The target was a DUF7344 domain-containing protein from Halobacteriales.

Target sequence: MERPPASATMDLSLEDALDCLSNKRRRHTIDIVDASDEPLSLSAVAERVAARQYDVDRDAVTGKQRKAVYTGLYQAHMGKLTAVDAVAFDERAKVLEPAENTAGLAHTLRWLRTQFSGGQRERPRP

Starting minibinder sequence: SGETPSEAVRRILNPLLAEFIDLIDNHDPDDPEVRAKLDKVLREIRRAVKRLRKAEAEEAAAAQ

Predicted structure:
């Protein structure tokens, strides 16, 4: 591909950021990783995403729910997340860590919601 | 004077961002119809951002 100029890269970067944020499981993953003080296993992330997706406490997440989220994150979403540096993923260890754009993407989502949605839903607090 | 070119583009961009938020919060992202609307909105956002950057660059050059 010829020519993504710097300005085209920034335009594409905003589109890529918003496309990344268009899926609820990817949004939850970014928020969870951004809020964590330590690396998280994919299993731990899947449990926390499932709790948010199904609106239950973490201890009420079923094995079926967690496995469905784990599989979807690993097979469908991890590539998209790593491609925009939304998370860093250690494939061998199955561990997620913050990456270059984790905080920026989490902030973008929070900012957009306060500007347009009226902030009606609970959000993970910083 | 009135609205700057970059301010005019931001007025176009803000409704697009609002539509993006509505689609991602209130609709099923796996629905092909919703996906098509998201793709359209994202394309329009990209166009508006390109126009915004051009307008901002021209305004910055004029201010020098």
């Amino acid at each position: 591909m010829e020519r993504p100029p710097a300005s085209a890269t920034m335009d594409l970067s905003l589109e890529d950021a918003l496309d990344c944020l268009s899926n609820k499981r990817r949004r939850h993953t970014i928020d969870i990783v951004d809020a964590s003080d330590e690396p998280l296993s994919l299993s731990a992330v899947a449990e926390r995403v499932a709790a948010r997706q199904y609106d239950v406490d973490r201890d009420a997440v079923t094995g079926k729910q967690r496995k469905a989220v784990y599989t979807g994150l690993y097979q469908a979403h991890m590539g998209k997340l790593t491609a925009v540096d939304a998370v860093a993923f250690d494939e061998r260890a199955k561990v997620l860590e913050p990456a270059e754009n984790t905080a920026g993407l989490a902030h973008t989502l929070r900012w957009l919601r306060t500007q347009f949605s009226g902030g009606q839903r609970e959000r993970p607090r910083p | 004077s009135g609205e700057t070119p970059s301010e005019a583009v931001r007025r176009i961009l803000n409704p697009l961002l609002a539509e993006f938020i509505d689609l991602i919060d209130n609709h099923d992202p796996d629905d092909p119809e919703v996906r098509a609307k998201l793709d359209k909105v994202l394309r329009e956002i990209r166009r508006a951002v390109k126009r915004l950057r051009k307008a901002e660059a021209e305004e910055a050059a004029a201010a020098q």

Every structure and every effect on binding described here was predicted by computation, not measured.

The first mutant changed K to E at position 54, in the binder's second helix, and the mutation was predicted to be neutral. Neither side chain kept up a contact with the target, which probably explains why reversing the charge mattered so little. Elsewhere, binder L17 lost its contact with target L112, and binder R35 came near the like charge of target R26. The starting design remained the parent sequence.

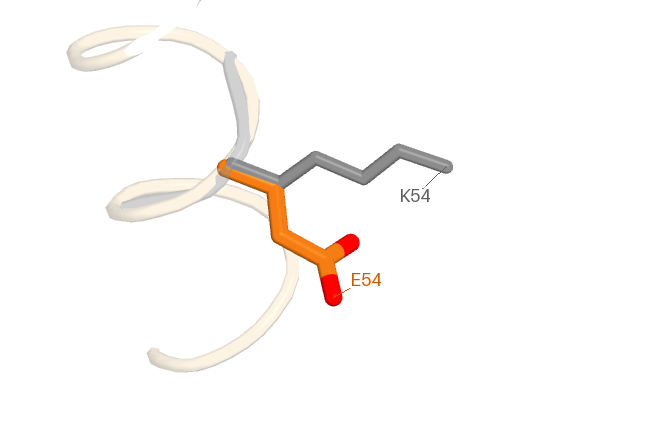
K to E at position 54, with the old side chain gray and the new one orange; target residues, blue in close-ups, are too distant to appear here. Throughout, dashed lines are the polar contacts of just the one model drawn; the text goes by what most predictions agree on, which may be fewer bonds.

Changing G to P at position 2, in the loop at the binder's N-terminus, made predicted binding stronger. Neither residue steadily touched the target, and binder V49 lost its contact with target L14, so the contacts did not explain the gain. Proline restricts a backbone that glycine leaves flexible, which may have helped. This mutant became the parent sequence.

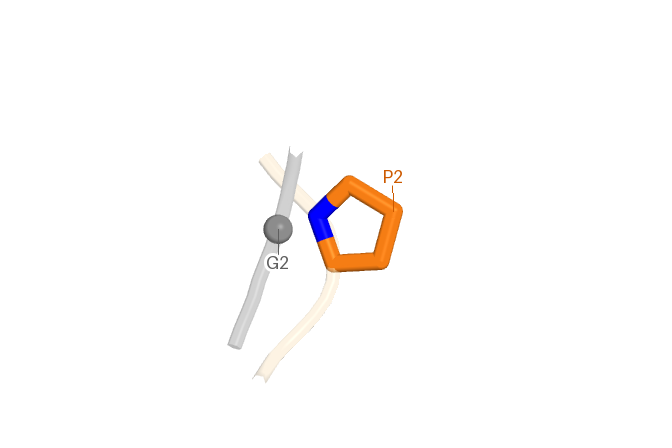
G to P at position 2, with no target residue near enough to be drawn.

A double mutant, L to S at position 17 and D to E at position 25, was predicted to bind far worse and was discarded. In the parent sequence, L17 lay against target F116 and D25 formed a salt bridge with target R113, both from the first helix. The mutant could not be placed reliably on the target. Small, polar serine is a poor substitute for leucine beside an aromatic ring, but this mutant alone could not separate the two mutations.

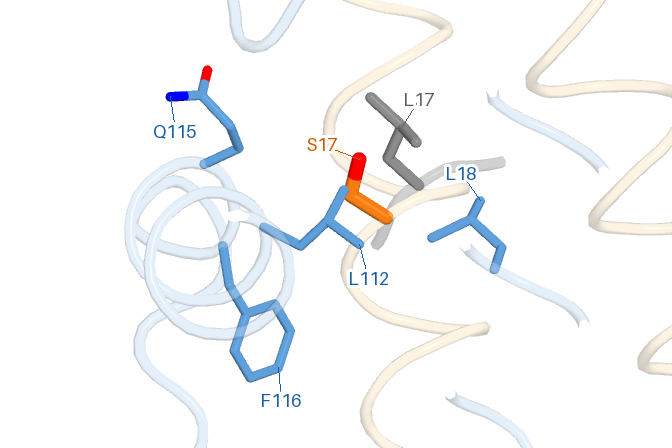
L to S at position 17, with target L18, L112, Q115 and F116.

V to L at position 49, in the second helix, was predicted to be damaging, so the parent sequence stood. The valine had rested against target D11, whereas the mutant had no dependable bound arrangement. Leucine is similarly hydrophobic but reaches farther, and the contacts did not show why that was unfavorable here.

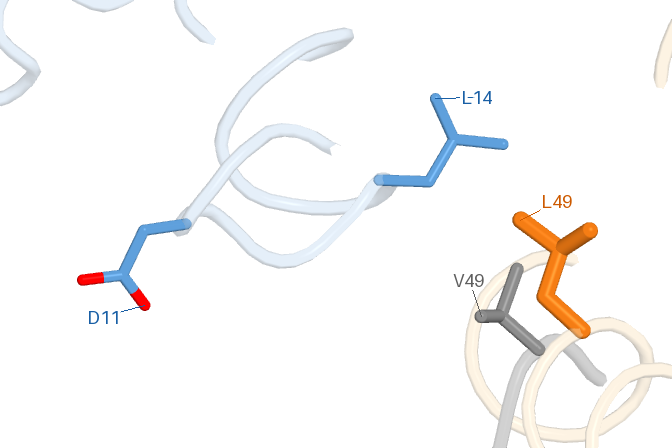
V to L at position 49, with target D11 and L14.

The mutant combining L to F at position 17 with F to V at position 20 was expected to be a much weaker binder and was not kept. Binder L17 had contacted target F116, and binder F20 had covered target L18 and S22. No convincing complex emerged afterwards. Both positions stayed hydrophobic, suggesting that size and shape also mattered at one or both.

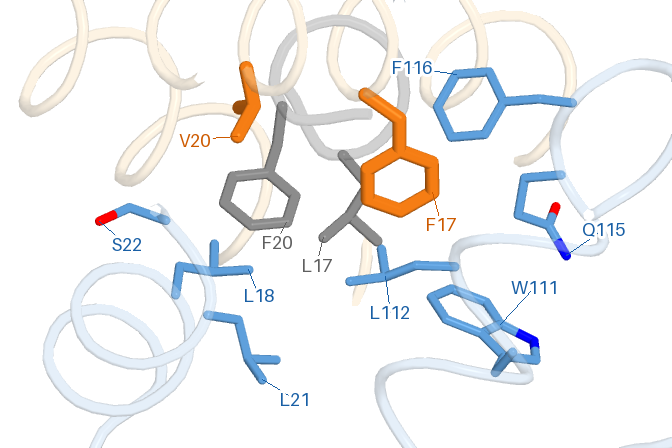
L to F at position 17 and F to V at position 20, with target L18, L21, S22, W111, L112, Q115 and F116.

P to A at position 15 was predicted to be beneficial. Neither residue made a lasting contact with the target, so the explanation may lie within the binder. Position 15 sat in the first helix, where proline cannot donate a backbone hydrogen bond. Alanine favors helices and may have steadied the stretch that presented binder L17 and F20. A15 joined P2 in the parent sequence.

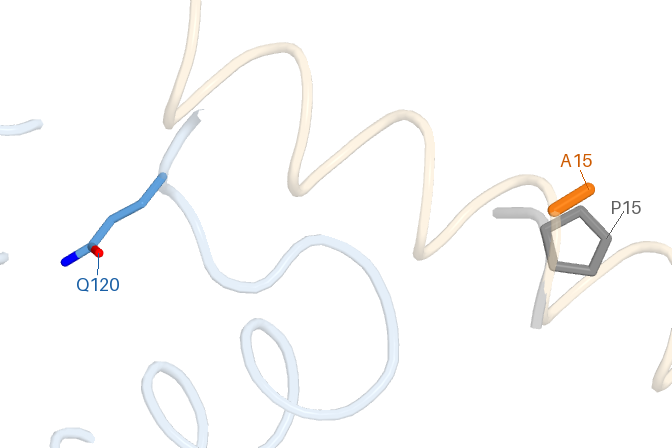
P to A at position 15, with target Q120.

With F to Q at position 20, predicted binding was far weaker. The aromatic ring had lain across target L18 and S22, and without it the binder found no well-defined position. Flexible, polar glutamine probably could not replace that broad nonpolar surface. F20 was retained.

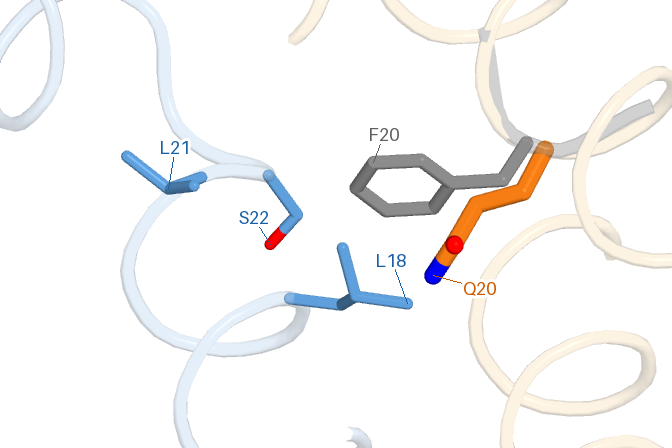
F to Q at position 20, with target L18, L21 and S22.

L to A at position 42, in the second helix, was predicted to be strongly deleterious. The leucine had fitted against target L18 and D19, while the mutant's placement was uncertain. Alanine suits a helix, but its methyl group was probably too short to help cover target L18. The parent sequence kept L42.

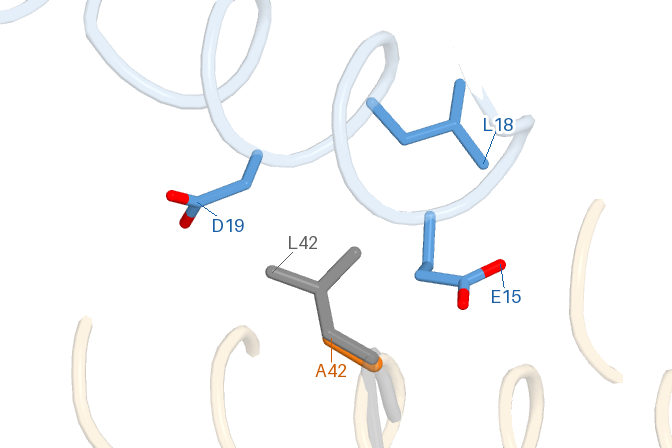
L to A at position 42, with target E15, L18 and D19.

One helical turn along, the mutant with R to Y at position 46 was predicted to bind much worse and was set aside. Arginine had lain against target E15, which tyrosine only grazed. A long, flexible, positive side chain plausibly suited this acidic stretch of the target better than a rigid, neutral ring.

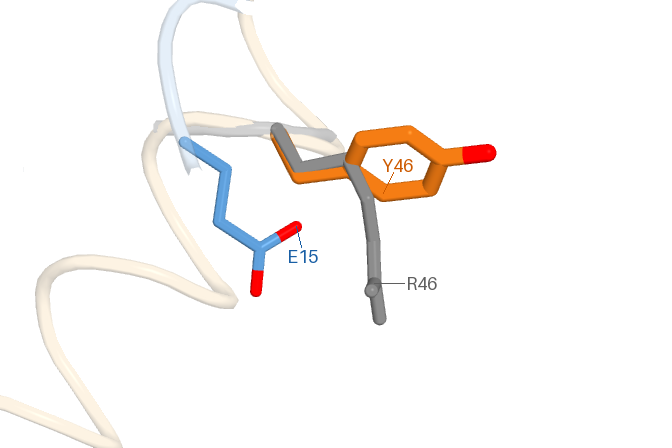
R to Y at position 46, with target E15.

R to I at position 46 was predicted to be highly damaging. Where arginine had reached target E15, isoleucine gave no trustworthy complex. Both replacements removed the positive charge and the flexible reach, so either property could have mattered. R46 stayed.

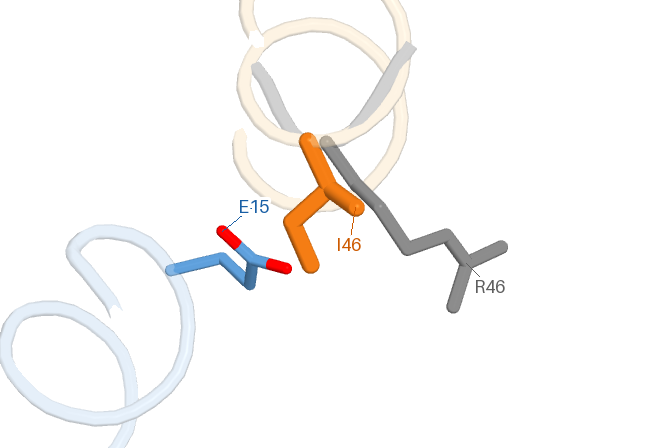
R to I at position 46, with target E15.

Pairing L to V at position 42 with V to Y at position 49 made predicted binding weaker. V42 still met target L18 but no longer reached target D19. Y49 settled against target L14, which valine had only brushed, and binder F20 gained a contact with target L21. Shortening position 42 may have outweighed these additions, in line with the alanine result, though tyrosine could also have carried a cost. Neither mutation was carried forward.

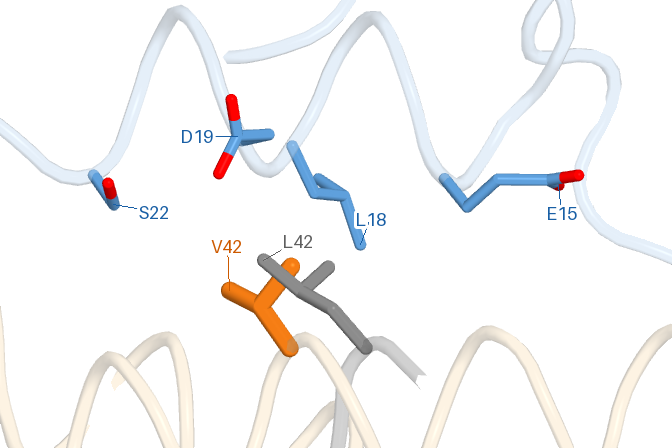
L to V at position 42, with target E15, L18, D19 and S22.

The mutant with I to Y at position 24, near the end of the first helix, was expected to be a far weaker binder. Isoleucine had nestled against target S22 and R27, with a backbone hydrogen bond to the latter. The mutant had no reliable binding mode, perhaps because the larger ring did not fit where the chains approached so closely. I24 was kept.

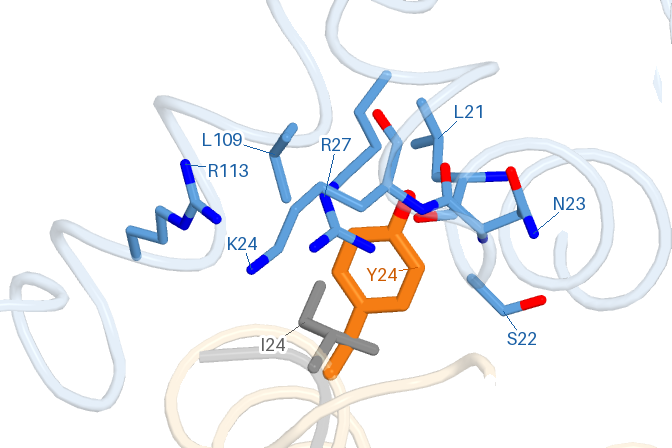
I to Y at position 24, with target L21, S22, N23, K24, R27, L109 and R113.

P to D at position 29, in the loop between the binder's helices, was predicted to be highly advantageous. Proline had only skimmed target S22. Aspartate lay against target N23 and K24, accepted a hydrogen bond from the backbone of K24, and formed a salt bridge with target R27.

The binder also shifted on the target. Its D28 and D30 formed salt bridges with target K24, while its R35 exchanged a salt bridge with target D19 for a hydrogen bond to the backbone of target S22. The new carboxylate appeared to anchor the whole acidic loop on a basic patch. This mutant became the parent sequence.

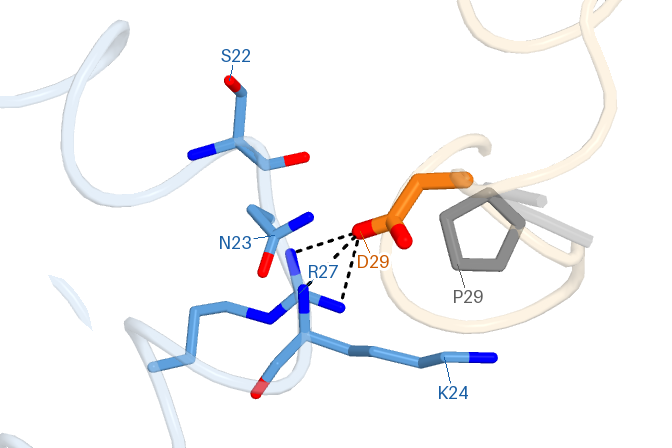
P to D at position 29, with target S22, N23, K24 and R27.

After D to H at position 29, predicted binding was much weaker. Histidine made only a glancing contact with target K24 and reproduced neither the hydrogen bond nor the salt bridge. The links from binder D28 and D30 to target K24 and from binder R35 to the backbone of target S22 also vanished, although binder I21 gained a contact with target S117. This supported the inference that a compact negative side chain organized the loop's contacts. D29 was retained.

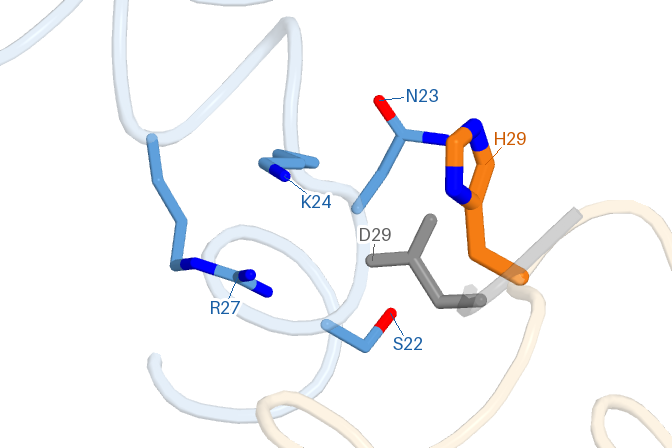
D to H at position 29, with target S22, N23, K24 and R27.

N to S at position 14, in the first helix, was predicted to be tolerated, with little change either way. Both polar residues rested against target F116, so this contact apparently did not need asparagine's amide. The parent sequence was unchanged.

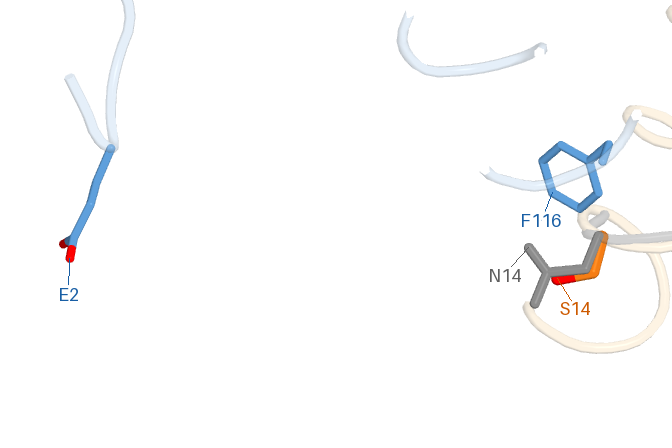
N to S at position 14, with target E2 and F116.

The mutant carrying only D to E at position 25 was predicted to bind about as well as the parent sequence, which kept D25. Glutamate preserved the salt bridge with target R113 and also lay against that residue, so either acid seemed adequate. This pointed to serine at position 17 as the likelier cause of the loss when the two were paired, although the parent sequence had since changed.

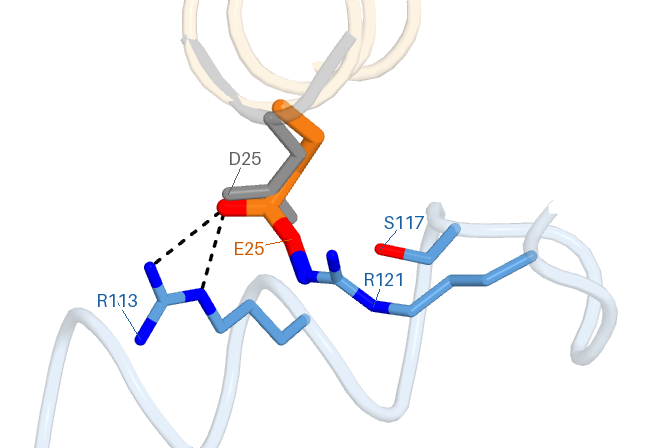
D to E at position 25, with target R113, S117 and R121.

Together, V to I at position 9 and V to L at position 49 were predicted to be beneficial, and both were kept. Position 9, in the first helix, had no persistent target contact before or after. L49 sat against target L14 and E15, which valine had scarcely reached. That closer fit may have helped, but the same mutation alone had been predicted to be damaging before A15 and D29 were introduced. The gain could therefore have come from I9, from leucine in the shifted complex, or from the combination.

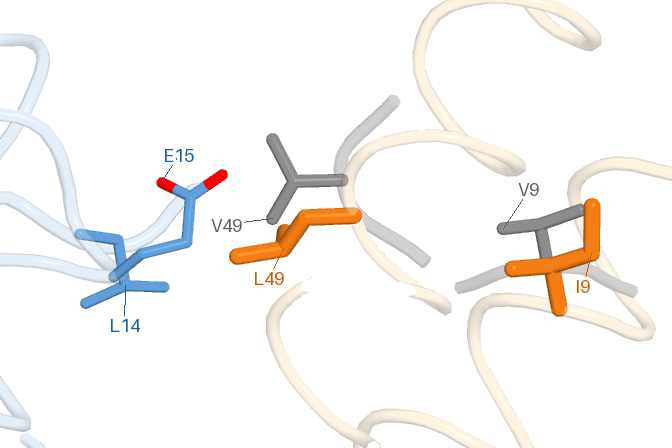
V to L at position 49 and V to I at position 9, with target L14 and E15.

That mutant was the best design overall. It carried P2, I9, A15, D29 and L49, had a confidently modelled interface, and was predicted to bind far better than the starting design.

Final sequence: SPETPSEAIRRILNALLAEFIDLIDNHDDDDPEVRAKLDKVLREIRRALKRLRKAEAEEAAAAQ

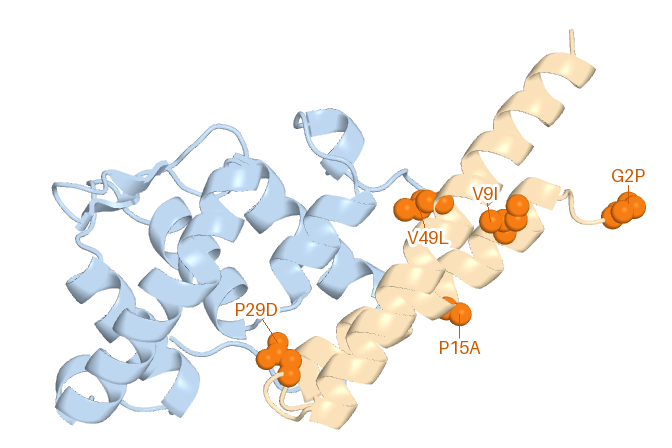
The whole final complex, with the target pale blue, the binder pale orange and the side chains that differ from the start as orange spheres.

Against this target, the predictions favored a closely fitted hydrophobic face built from both binder helices. Binder L17, A18 and I21 gathered around target F116, with L17 and I21 also reaching target L112. Binder F20, L42 and I45 covered target L18. The clearest preferences were for an aromatic ring at position 20, leucine's length at 42, and isoleucine over bulky tyrosine at 24. Leucine was the safest choice at 17, whereas its value at 49 depended on the rest of the sequence.

Around that face, the predictions favored complementary charges: above all aspartate at binder position 29, within an acidic loop facing target K24, R25 and R27, along with arginine at 46 near target E15 and D16, and either acid at 25 opposite target R113. Away from the interface, they preferred proline at 2 and alanine at 15. They argued against proline at 15 in the helix, small or polar replacements at 17, 20 and 42, a large ring at 24, and giving up the charged side chains at 29 and 46.